The target is an RNA polymerase sigma factor.

Target sequence: MHHTIMRAQSGNKEAFCELVSTYYQTVQRFAFQIGVTSEEVEDVTQEVFLKVYRSLDSYEGGTFTTWLYAITLNTARDMMRKQQRQRRKMEKLKQKHNSKTYSTLDVSEEAMELHELIQELDVKYRVPLVLHYFHHLTYREISEVTNTSESGIKTQVMRAKKQLKAKLEKEGGQA

Starting minibinder: MNLPKPFSEEGLKEVRKIAREANEKKKKEVMKELGVKEITPLTFPWAYLDDRLKRFKDILLYGLEKN

Here is the predicted structure of the unmutated complex.
């Protein structure tokens, strides 16, 4: 992968396509898990790779994946703020949705419930929890992605877990 | 073959095409892997959540940090 990154930095199109293919799902999943809606996640993922393209020739090394997660985080947060403003407008208009969704893909009710509980967390706690448990970043790597001290990350993850556990117990989810 | 320089309209257009093609390729891979004929925008991000979420729930409820 380091060789591919260097070739993409020199403008090699095939190397850049390989980077996109390799990391597309990672970027998409991270953006979705931290709060980008299903309707916007493809656009956010595309915007991330546009930013990668714009910045790749100035990338100075270090850990490419933490750099990519940082770009994704910033892009996703911009979209989430836009979504939140739009949702507030819709609430003023009192729009109603059919809550029932059918899909050709079976997603477990447990997975959907847990995802929704994670979305109830403040983004400050949600991001480090997602990075650590679903993307397997160390607290040091999360510190690099978020520009938050490693000890701060440990505290944020601890608080995120505590809040989620309380939410699960309140839902009566002992079994 | 080389990509156009950054900030050129041609370069940005090409990158959008690459990203769109990667998205469609990944959708096809997910459909084949799961044996489904269709993935919607509402369901595509969900396709790989199930096992990781169950493991995380076990960590929360039972304190199984490394398993």

All structures and binding changes described here are computational predictions, not experimental observations.

## Mutant 1: K5D/Y48Q

Binder K5 lies in a loop and Y48 in helix 2; their contacts are unknown because the starting design cannot be placed reliably. The mutant ranks far better and becomes the template. D5 only grazes target Y53, and Q48 target Q25 and R29, so the contacts do not explain the gain.

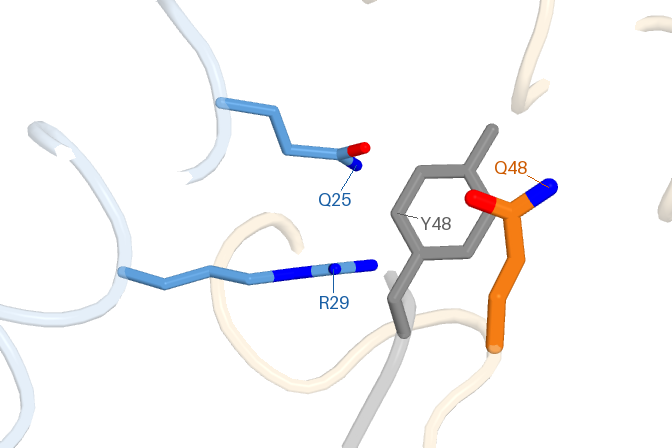
Y48Q beside target Q25 and R29, with the old side chain gray, the new one orange and target residues blue. These views use one predicted model apiece and draw its polar contacts as dashes; some don't hold up in repeat predictions, and the text doesn't count them.

## Mutant 2: F44Q

In helix 2, binder F44 rests against target Q28. With glutamine there, the modelled interaction gets weaker. Q44 finds no lasting partner and binder L49 leaves target R29, suggesting that the ring helps seat this stretch of helix.

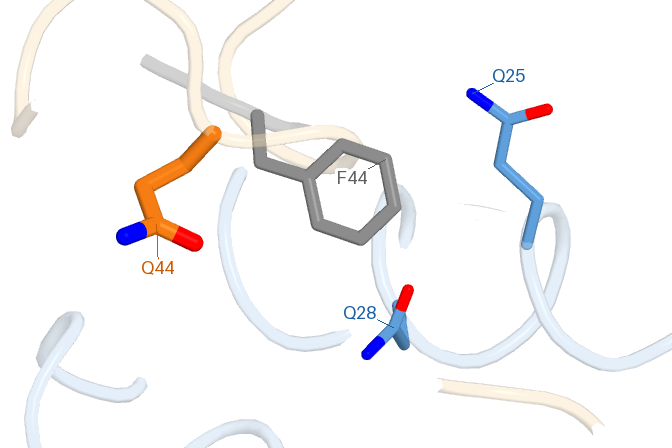
F44Q near target Q25 and Q28.

## Mutant 3: L12I/A19E

In helix 1, binder L12 meets target L50, and A19 target Q46. This pair ranks lower. I12 makes scant contact, while E19 hydrogen-bonds to target Y24. Binder K27 gains a salt bridge to target E42, but N23 loses its hydrogen bond to target Q28. The new polar contacts may not repay the disturbed fit.

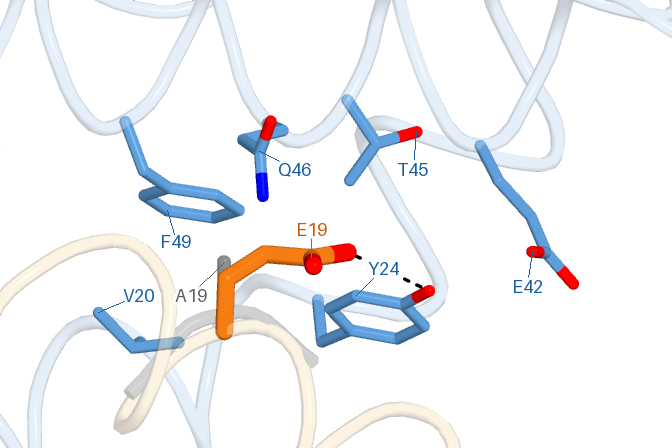
A19E among target Y24, E42 and Q46.

## Mutant 4: L3K/P6R

Binder loop residue L3 nestles against target K13, F16 and Y53, and P6 against target Y53 and R54. The mutations are predicted to diminish binding sharply. Both new side chains reach target D57, R6 through a salt bridge, but the loop's backbone hydrogen bonds disappear. Charge pairing seems a poor substitute for that close fit.

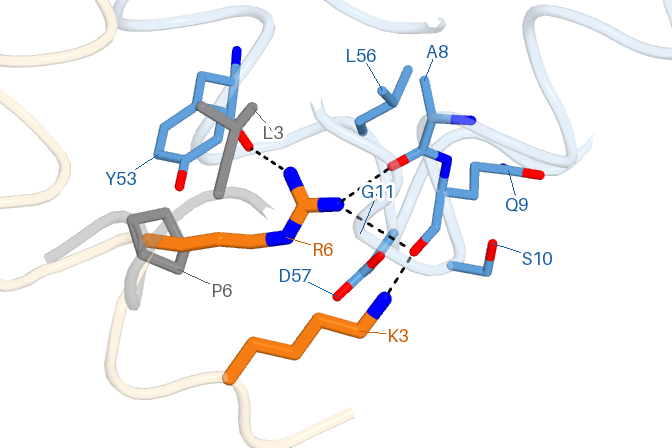
L3K/P6R with target G11, Y53 and D57.

## Mutant 5: L42K/L60F

In helix 2, binder L42 brushes target S38 and S99, while L60 fits against target K161, L164 and L168. The mutant ranks far worse and has no reliable placement. Phenylalanine may crowd the leucine's site, though the added charge could also be responsible.

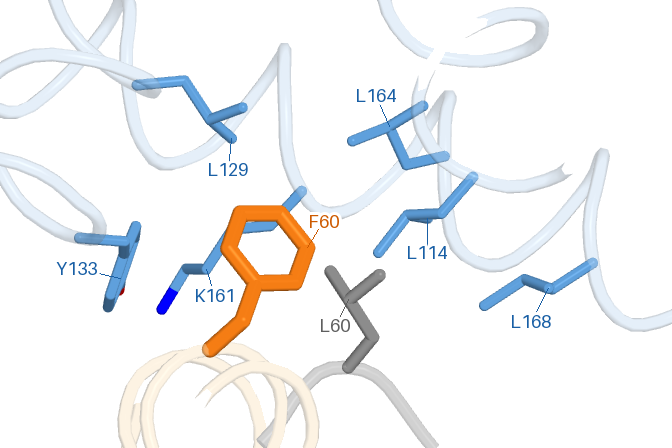
L60F, laid onto the template's pose, among target K161, L164 and L168.

## Mutant 6: L3Y/F56M

Binder L3 contacts target K13, F16 and Y53; F56, in helix 2, sits among target L114, L129, Y133, F134 and L164. The modelled interaction gets much weaker, leaving no dependable binding arrangement. Tyrosine might be too bulky for the loop site, or methionine too flexible to replace the ring.

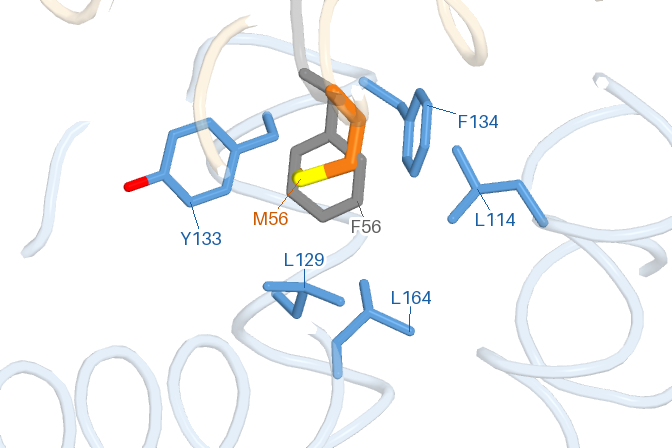
F56M with target L129, Y133 and F134.

## Mutant 7: L12T/N23R

Binder L12 touches target L50, and N23, also in helix 1, hydrogen-bonds to target Y24, Q28 and E42. The pair is predicted to boost binding and is carried forward. T12 keeps the contact and adds a hydrogen bond to target R54, while R23 trades its hydrogen bonds for a salt bridge with target E42. Either polar pairing could account for the gain.

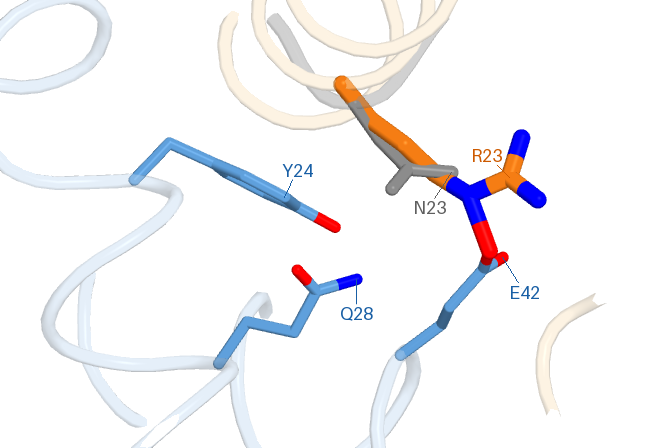
N23R facing target Y24, Q28 and E42.

## Mutant 8: F44H/W46N

Binder F44 leans on target Q28; nearby W46 covers target F32, Q33, H115 and F134 and hydrogen-bonds to that histidine. Replacing both is predicted to destabilize the complex severely. Neither new residue makes much contact, and binder T43, P45 and L49 lose packing too. Smaller polar side chains probably cannot hold this largely nonpolar surface.

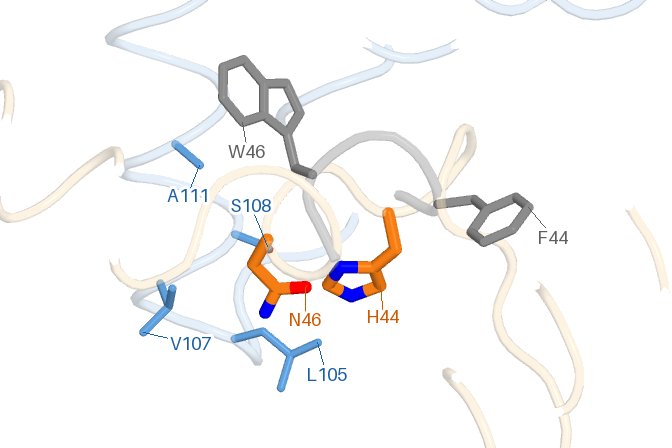
F44H/W46N near target L105 and V107, with the old binder laid onto the new pose.

## Mutant 9: P45L

Binder P45, in helix 2, touches target R29 and F32, with a backbone hydrogen bond to the arginine. The mutant ranks higher and becomes the template. L45 spans target Q28, F32, S38 and V41. Leucine's longer reach and better helical fit plausibly outweigh the contacts its neighbors lose.

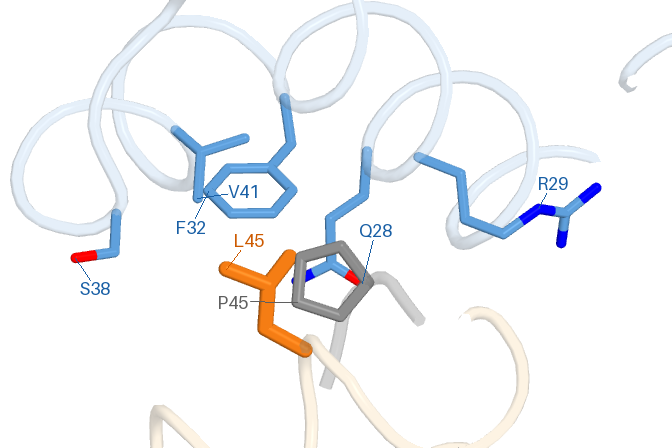
P45L among target Q28, F32, S38 and V41.

## Mutant 10: K54M

Binder K54, in helix 2, hardly reaches target S108. Methionine leaves predicted binding essentially unchanged, so the template stays. M54 lies against target E110 and A111, but this extra packing apparently matters little.

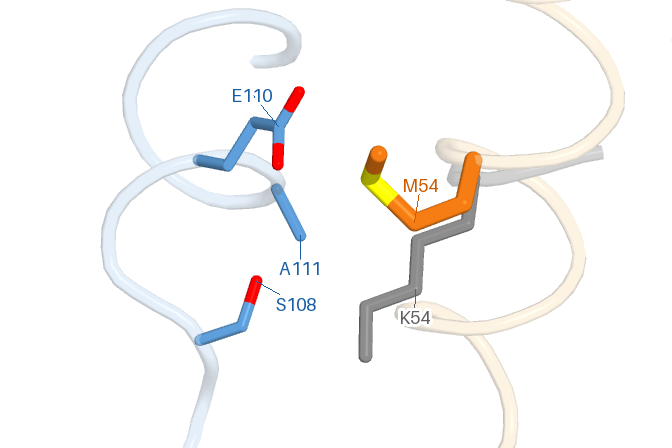
K54M beside target S108, E110 and A111.

## Mutant 11: A19L/L53K

Binder A19 touches target Q46, while L53 in helix 2 sits among target A111, L114, H115 and F134. The result ranks far lower. L19 contacts more of the target, though binder A22 loses its packing, and K53 adds a hydrogen bond to target H115. Burying a charge may be costly, or position 19 may need to stay small, as mutant 3 also hints.

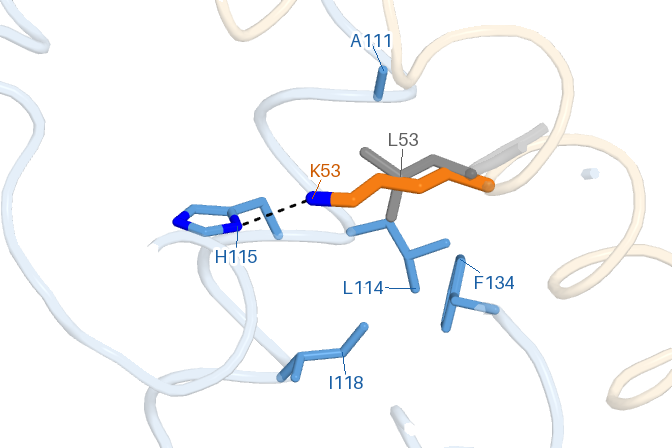
L53K among target A111, L114, H115 and F134.

## Mutant 12: R23N/W46L

Binder R23 forms a salt bridge with target E42, and W46 now contacts target F32, V107, M112 and H115. Together the mutations are predicted to stabilize the complex, and both enter the template. N23 recovers its hydrogen bonds, L46 keeps the tryptophan's partners, and binder P41 and L42 settle against target S38. A compact hydrophobic residue may let helix 2 sit closer, though neither mutation is tested alone.

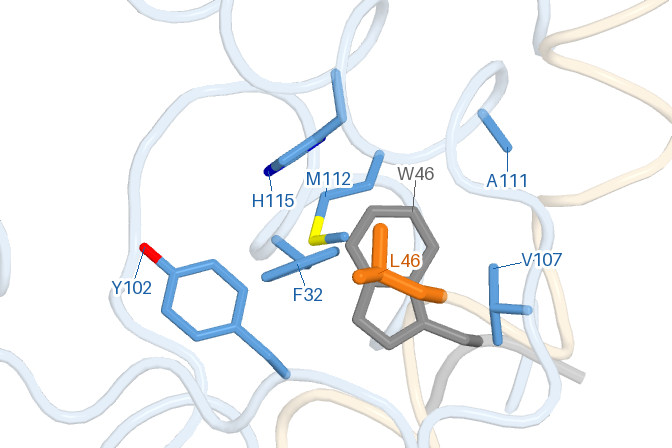
W46L with target F32, V107, M112 and H115.

## Mutant 13: P4L/G11A

The backbone of binder loop residue P4 hydrogen-bonds to target Y53, which G11 in binder helix 1 just skims. The mutant ranks about level with the template and is not kept. A11 gains packing on that tyrosine, perhaps offsetting the backbone hydrogen bonds lost at binder positions 1, 3 and 4.

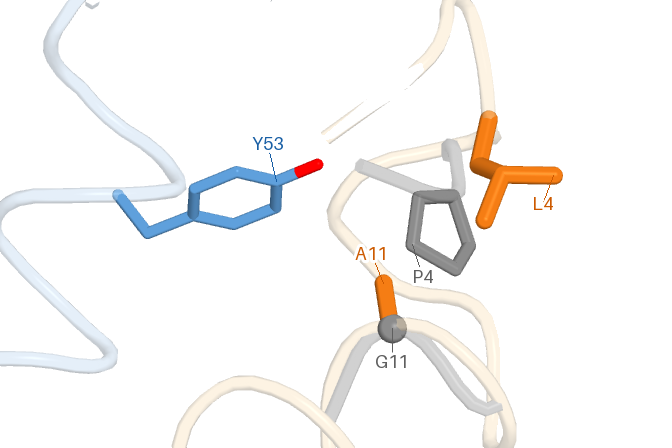
P4L/G11A around target Y53.

## Mutant 14: V15G/F56I

Binder V15, in helix 1, contacts target F16, F49, L50 and Y53; F56 contacts target I118, L129, Y133, F134 and L164. Here the modelled interaction gets far weaker. G15 loses nearly all contact, and I56 retains only target Y133 and F134. Both hydrophobic sites are probably underfilled, although their shares of the loss cannot be separated.

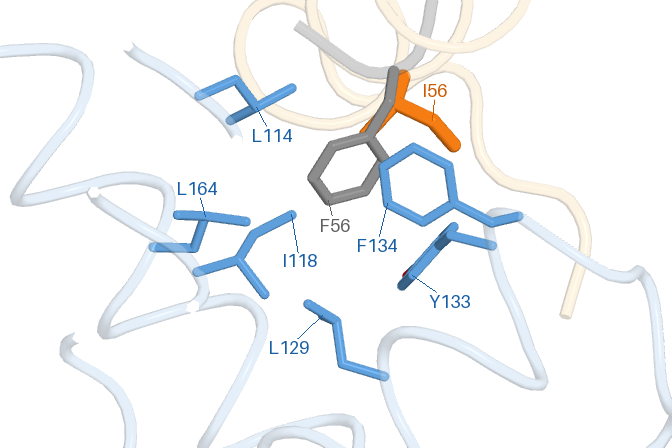
F56I among target I118, L129, Y133 and F134.

## Mutant 15: N2D/L46I

Binder loop residue N2 touches target G11, and L46 meets target F32, V107, M112 and H115. The ranking hardly moves, and the template is retained. D2 makes looser contact, while I46 keeps the same partners, suggesting that this site accepts either aliphatic shape.

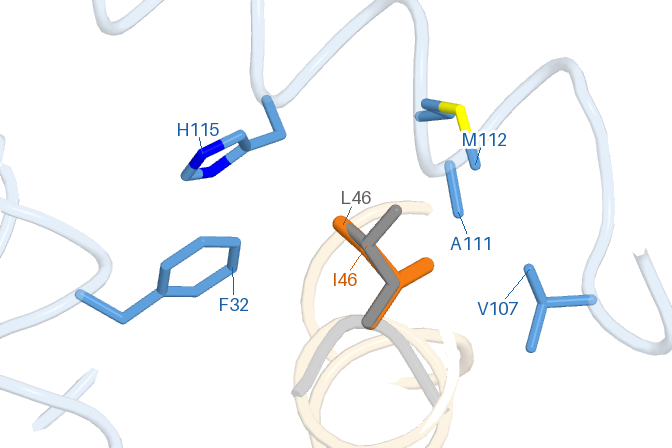
L46I beside target F32, V107, M112 and H115.

## Mutant 16: P4L/L53M

Binder P4 bonds through its backbone to target Y53, and L53 lies against target A111, L114, H115 and F134. Predicted binding stays about the same, so neither mutation is adopted. L4 preserves the hydrogen bond. M53 reaches target I118 as binder F56 loses it, so packing seems merely redistributed.

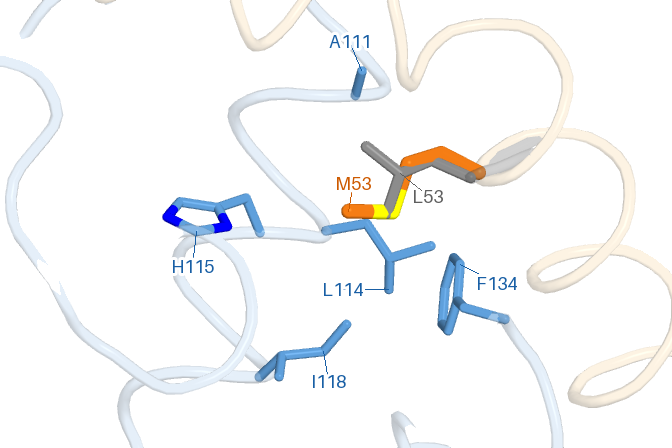
L53M among target L114, H115, I118 and F134.

## What the target wants

The best design is mutant 12, which ranks far better than the start and carries K5D/L12T/P45L/W46L/Y48Q.

Final sequence: MNLPDPFSEEGTKEVRKIAREANEKKKKEVMKELGVKEITPLTFLLAQLDDRLKRFKDILLYGLEKN

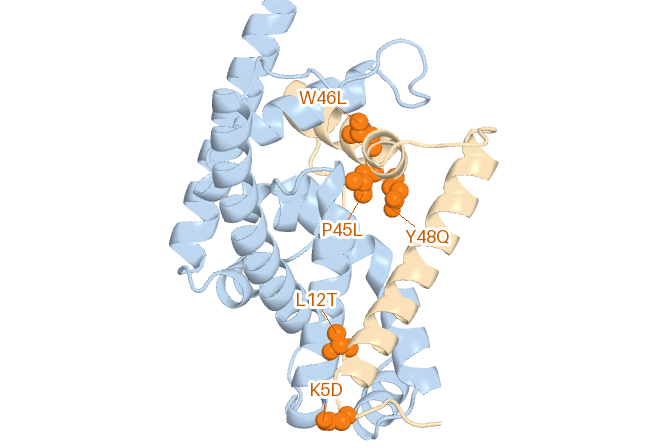
The final complex, with the target pale blue, the binder pale orange and side chains that differ from the start as orange spheres.

The predictions favor a hydrophobic face along binder helix 2: phenylalanine at 44, leucine at 45, and leucine or isoleucine at 46, around target Q28 and F32. Farther along, they favor leucine or methionine at 53, phenylalanine at 56 against target Y133 and F134, and leucine at 60.

Elsewhere, the favored binder keeps L3, P6 and V15 around target Y53, with its loop held by backbone hydrogen bonds, and a small residue at 19. Neutral polar side chains at 12, 23 and 48 supply further hydrogen bonds.

The predictions argue against polar replacements at 44 and 46, charge at 53 or at 3 and 6, smaller residues at 15 and 56, and extra bulk at 3, 19 and 60. Most of these preferences come from paired mutations; only those at 44 and 45 rest on single changes.